Substitutions in a minibinder against Sigma-A

The target was bacterial Sigma-A, possibly a single domain of it, with the sequence: MAQQINLALKSLTPREEKVIRLRFGLDDGRPRTLEEVGRDFGVTRERVRQIEAKAIRKLHSRKCLSLLNGLIE

The starting minibinder, 82 residues long, had the sequence: GLSSFESMPANSPGALLFSIIPDDIFMDMLSKGKEEELRKMFVEFYKSSKLKGYRERAEEFADETMEIVKDIYEEIEKEKAQ

Computed backbone of the complex, before any changes:
């Protein structure tokens, strides 16, 4: 499970990956709002939203479909 | 379709991530002006989560998810218009 998530996230920059992990609570099970993540990175909530949207869009690509099939099975 | 969204259990953070990663259905709903319907789907999704943090703040997270999905939709539409 965790290794498959790590593989899915490999297309992201380190900053994008950190945002996703915090937002979805991938490491500690505690999801965070955009504003909470912004405080951690010293950026605005709006900047976090832009980072997340870019990251999610990258995960939507061809890699996302392949990795999702592997996770479902 | 909708079966992949509904069939993934909302019992882990990873399952939530892959349930929300853009589905052609979300883009289709936005193209048809069904924003409120999509928002309600996200609210129900977060309310059904086994993660307490999502359930307690389901509407807040649904609103944030709508912001993300609409931003992605707008970017896709801009690329089509070039």

All structures and binding effects described here were predicted by computation, and none was measured in an experiment.

The first mutant, E75R, was predicted to bind far worse than the starting design. Glu75, in the binder's third helix, had only grazed target Arg57, and with arginine in its place the binder could not be positioned reliably. Repulsion between the two arginines was a plausible contributor, although so faint an original contact gave little warning of so large a loss.

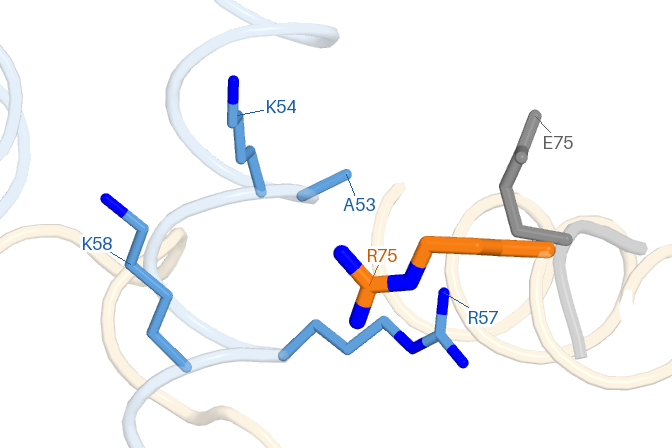
E75R is overlaid on the earlier pose near target Ala53, Lys54, Arg57 and Lys58, with the old side chain gray, the new one orange and target residues blue. Dashes in these pictures mark polar contacts in a single prediction; some don't hold up in repeat predictions, and the text doesn't count them.

I68M ranked far worse than the starting design. Ile68, also in the third helix, had nestled against Arg49, Glu52, Ala53 and Ile56 on a target helix, whereas the mutant gave no dependable complex. Methionine is hydrophobic too, but longer and more flexible, which suggested that this site needed a compact, branched shape as well as a nonpolar surface.

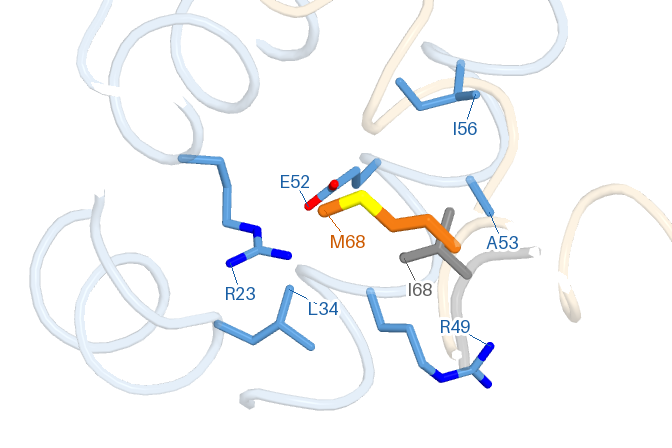
I68M is overlaid on the earlier pose beside target Arg49, Glu52, Ala53 and Ile56.

With P22S, predicted binding was essentially unchanged. Pro22, in the binder's first helix, had rested against target Ile56 and His60, with a hydrogen bond from its backbone to His60. Serine only brushed target Leu65 and Leu68. Elsewhere, binder Asp24 gained a hydrogen bond to target His60, binder Glu75 settled against target Arg57, and binder Leu51 replaced Phe61 against target Pro31, while binder Pro13 left target Gly25 and Leu26. Gains and losses may have cancelled, and the substitution was not kept.

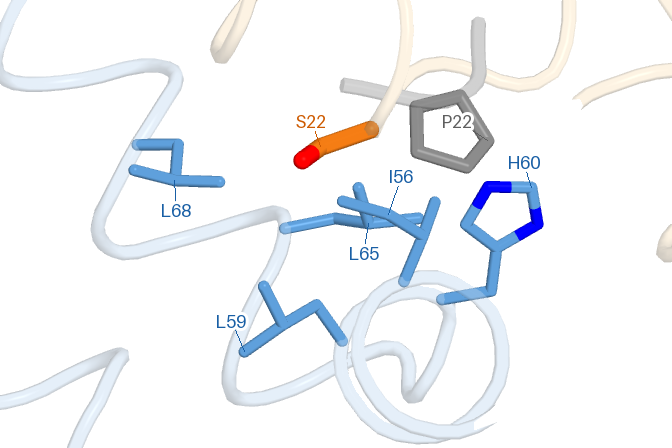
P22S is shown near target Ile56, His60, Leu65 and Leu68, with the old binder overlaid on the new pose.

L16F was computed to be strongly unfavorable. Leu16, in the first helix, had made only glancing contact with target Phe24, and the mutant's placement was uncertain. A rigid aromatic ring may have been too bulky to let this helix settle, but no reliable structure was available to confirm a clash.

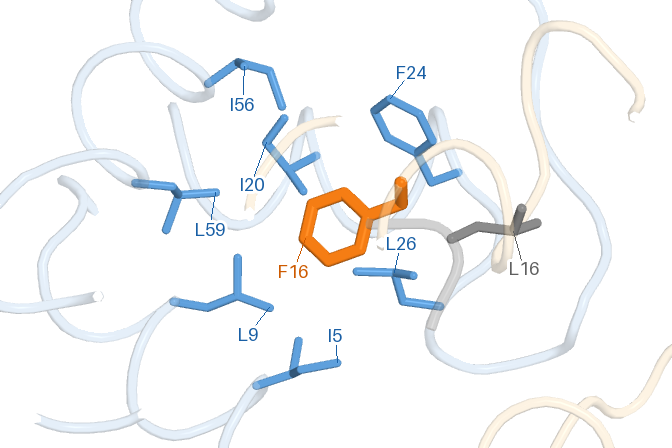
L16F is shown with target residues including Ile20, Phe24, Leu26 and Leu59.

Predicted binding was sharply reduced by E60S. Glu60, in the third helix, had lain against target Thr33, and the serine mutant had no well-defined binding arrangement. Glutamate can pack through the methylene groups beneath its charge, and serine may have been too short to supply that surface.

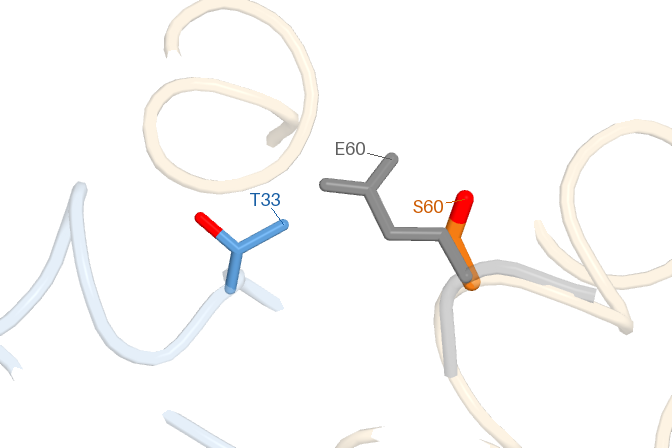
E60S is overlaid on the earlier pose next to target Thr33.

The D24H mutant was predicted to bind much worse than the starting design. Asp24, in the first helix, had no persistent contact with the target, yet histidine there left the whole complex uncertain. The contacts did not explain this result.

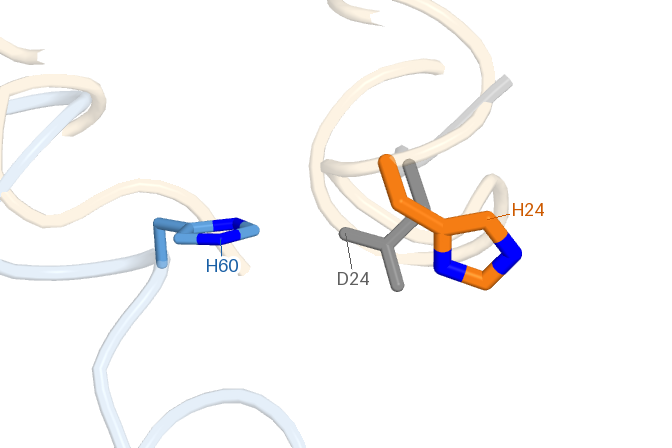
D24H is overlaid on the earlier pose near target His60.

R57K ranked about level with the starting design and was not carried forward. The binder's Arg57, in the third helix, had formed a salt bridge with target Glu36, and lysine preserved it. A positive charge on a long side chain appeared sufficient, with no evident need for arginine's guanidinium group.

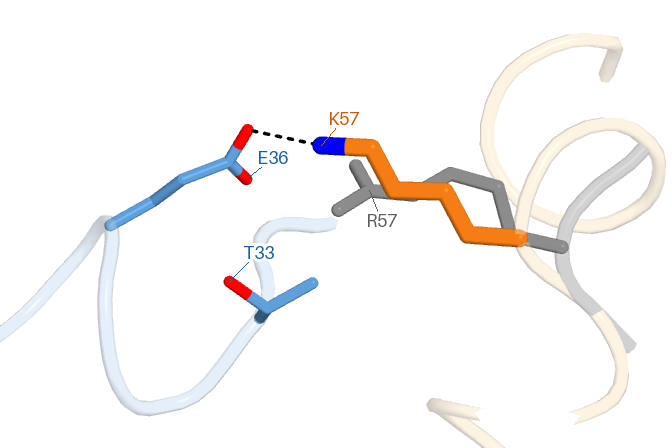
R57K is shown beside target Thr33 and Glu36.

E64S was computed to be highly unfavorable. From the third helix, Glu64 had formed a salt bridge with target Arg23, leaned against target Thr33 and Leu34, and hydrogen bonded to the backbone of Leu34. No trustworthy complex emerged with serine. It has neither the charge nor the reach of glutamate, so the substitution probably removed an anchor that combined charge pairing, packing and backbone recognition.

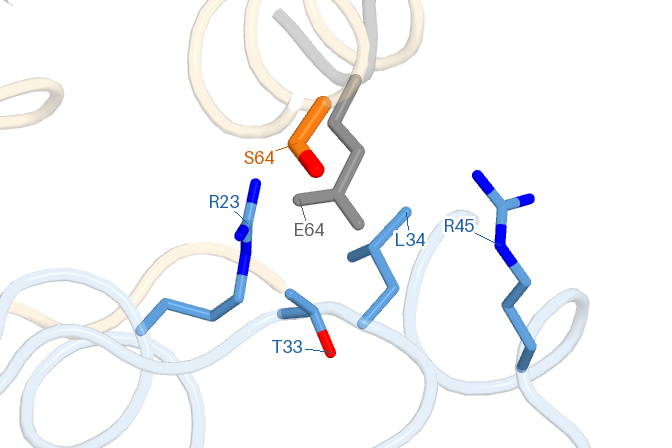
E64S is overlaid on the earlier pose among target Arg23, Thr33, Leu34 and Arg45.

E75D ranked far below the starting design. The light contact between binder Glu75 and target Arg57 gave way to an uncertain placement of the binder, even though aspartate kept the negative charge. Charge reversal therefore could not account for both results at this position. Glutamate's length and charge may have mattered together, though its marginal contact offered little explanation.

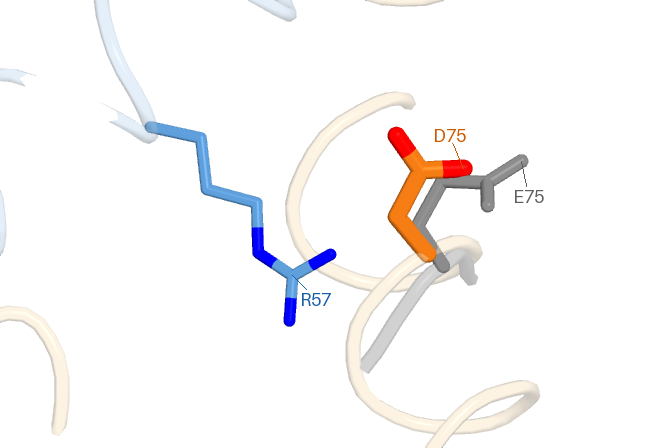
E75D is overlaid on the earlier pose near target Arg57.

E67M left predicted binding about the same and was not adopted. Glu67, in the third helix, had paired with target Arg45 in a salt bridge and lain alongside target Arg49. Methionine kept the contact with Arg49 and gave up the bridge. That charge pair seemed dispensable, as salt bridges can be when water competes for both partners.

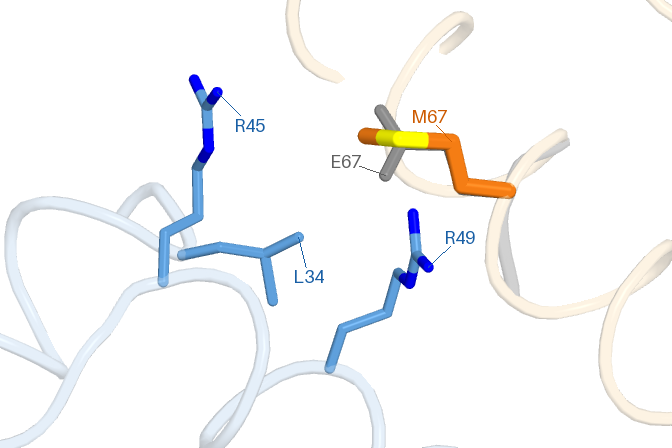
E67M is shown with target Leu34, Arg45 and Arg49.

T65N greatly reduced predicted binding. Thr65, in the third helix, had made no lasting contact with the target, and the mutant could not be placed with confidence, so no lost contact accounted for the outcome. Asparagine is more polar than threonine and might have disturbed the binder's own packing.

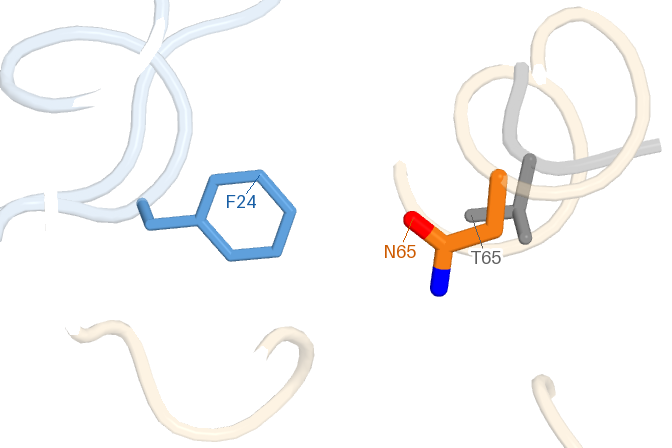
T65N is overlaid on the earlier pose near target Phe24.

The E60T mutant was predicted to bind far worse than the starting design. Where binder Glu60 had met target Thr33, threonine yielded no reliable interface. Its extra methyl group did not rescue the loss seen with serine, consistent with a need for more length, a negative charge or both.

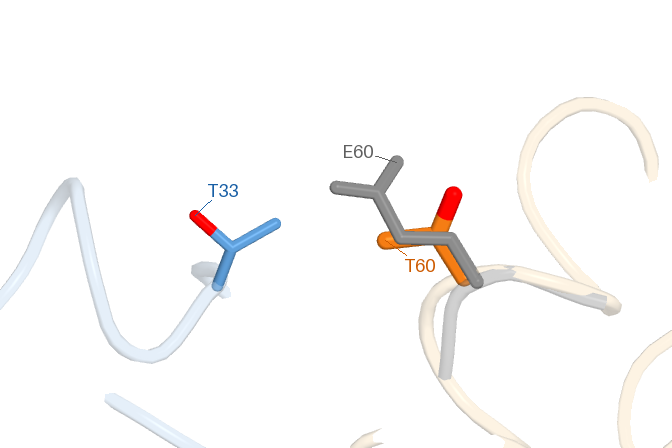
E60T is overlaid on the earlier pose beside target Thr33.

D24V was computed to be roughly neutral, and aspartate was retained. Neither residue engaged the target consistently from this position in the first helix. Since valine was tolerated, the earlier loss with histidine probably reflected something particular to histidine more than the removal of the negative charge.

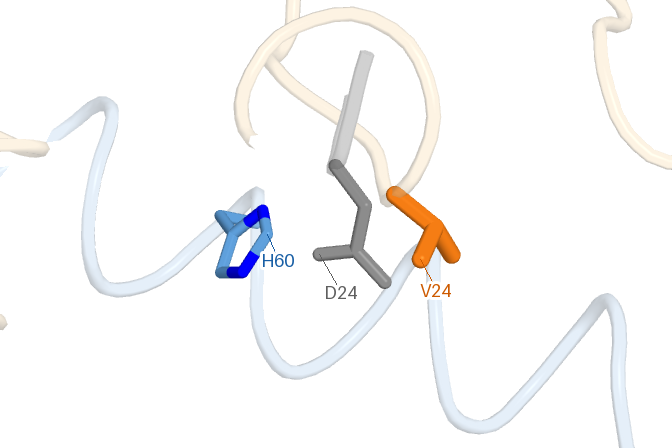
D24V is shown near target His60.

E60L ranked much worse than the starting design, which was still the best design so far. Leucine might in principle have replaced the packing of binder Glu60 against target Thr33, but it produced no credible complex. Serine, threonine and leucine all removed the carboxylate, so its charge or reach may have mattered, although no salt bridge had been seen for Glu60.

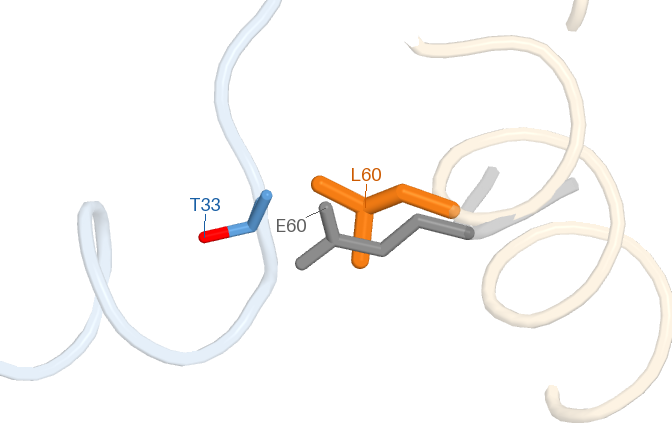
E60L is overlaid on the earlier pose alongside target Thr33.

P13F was predicted to bind better and became the best design so far. Pro13, in the first helix, had sat against the target loop at Gly25 and Leu26. Phenylalanine instead reached a hydrophobic patch formed by target Met1, Ile5, Leu68 and Leu71, and the binder shifted. Binder Ala15 came against target Phe24, binder Leu16 met target Ile20, and binder Leu17 moved from target Phe24 to Leu68. In exchange, binder Ile21 left target Leu59, and the backbone of binder Pro22 lost its hydrogen bond to target His60. Burial of the large ring, together with the repacking around it, probably outweighed those losses.

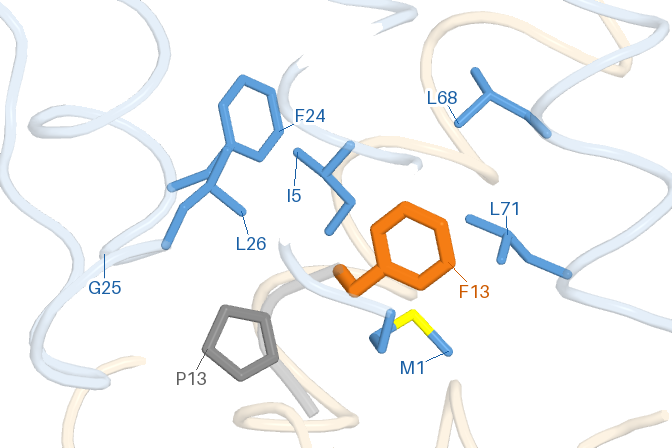
P13F is shown among target Met1, Ile5, Gly25, Leu26, Leu68 and Leu71.

Made on the P13F design, I68V ranked about the same and was not kept. In this pose binder Ile68 touched target Arg49, Glu52 and Ala53, and the smaller valine retained Glu52 and Ala53. Both residues branch at the beta carbon, which supported the idea that a compact shape suited this site, although methionine had been tried only before the pose shifted.

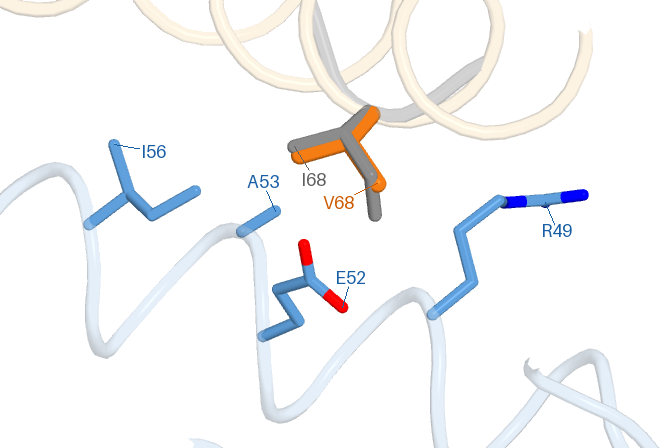
I68V is shown beside target Arg49, Glu52, Ala53 and Ile56.

Predicted binding was effectively unchanged when S12D was added to the P13F design. Ser12, in the first helix, had hydrogen bonded to the backbone of target Phe24 and Gly25 and touched target Leu26, whereas aspartate found no regular partner. The binder moved, bringing its Leu51 against target Pro31. Binder Ala15 and Leu16 parted from target Phe24 and Ile20, respectively, and binder Ile20 lost a backbone hydrogen bond to target His60. The first helix seemed able to sit in more than one comparable way. Serine was retained.

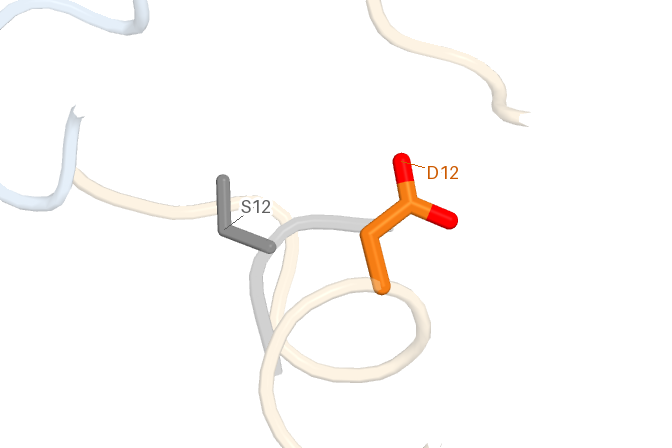
S12D is shown with the old binder overlaid on the new pose and no target residue near enough to draw.

E6N ranked on a par with the best design so far and was set aside. Position 6 lay in a binder loop, where neither glutamate nor asparagine made sustained contact with the target, which probably explained why losing the charge mattered little.

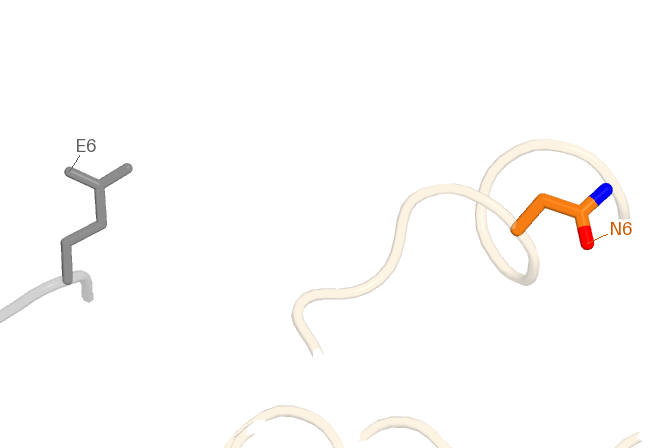
E6N is shown with the old binder overlaid on the new pose and no target residue within drawing range.

D23L improved predicted binding over the P13F design and was kept. Both Asp23 and Leu23, in the first helix, lay against target His60. With leucine, binder Asp24 gained a hydrogen bond to that histidine, while binder Leu17 reached target Leu71 and binder Ile21 reached target Leu68. Leucine offers a nonpolar surface to the histidine ring and generally favors helices more than aspartate does. Either property may have helped seat the helix against the target's hydrophobic face.

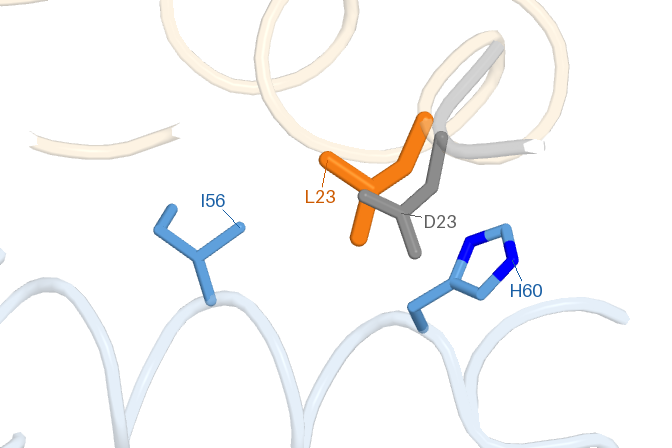
D23L is shown next to target Ile56 and His60.

The best design overall carried P13F and D23L, ranked far better than the starting design, and had a confidently predicted interface. Its sequence was: GLSSFESMPANSFGALLFSIIPLDIFMDMLSKGKEEELRKMFVEFYKSSKLKGYRERAEEFADETMEIVKDIYEEIEKEKAQ

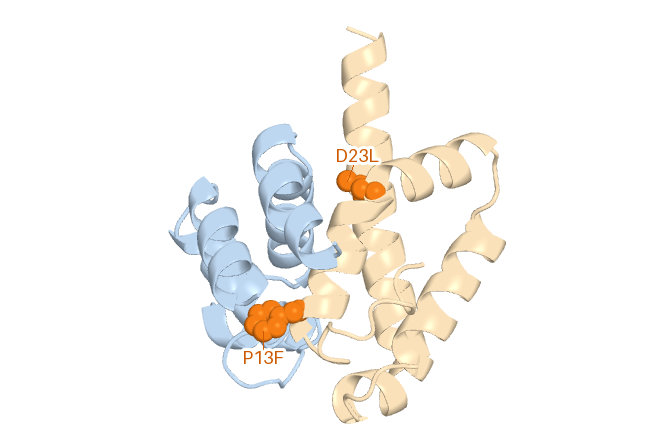
The whole final complex is shown with the target pale blue, the binder pale orange and the P13F and D23L side chains as orange spheres.

Taken together, the predictions favored a binder whose first helix covered the target's hydrophobic surface, and both gains came from that helix. Position 13 favored a large aromatic side chain over proline, and in the final complex Phe13 lay against target Met1, Ala2, Ile5 and Leu26. Position 23 favored leucine over aspartate beside target His60. Between them, the binder's aliphatic Leu16, Leu17, Ile20 and Ile21 covered a surface that included target Phe24, Leu59, Leu68 and Leu71, though only Leu16 among these was tested.

Along the third helix, the predictions favored keeping a largely acidic face toward the target's arginines. Glutamate was preferred at binder position 64, which engaged target Arg23, Arg45 and the Leu34 backbone, and, for less clear reasons, at positions 60 and 75. Binder position 68 suited isoleucine or valine, and position 57 accepted arginine or lysine opposite target Glu36. Binder Tyr54, Phe61 and Ile72 added packing, and Asp71 and Glu79 added salt bridges, but none was varied. Binder positions 6, 12, 22 and 67 each tolerated the one substitution tried. The predictions argued against replacing the binder's Glu60, Glu64 or Glu75, and against phenylalanine at 16, histidine at 24, asparagine at 65 and methionine at 68. Several of those positions had hardly touched the target, so sparse contact did not mean that a residue was safe to change.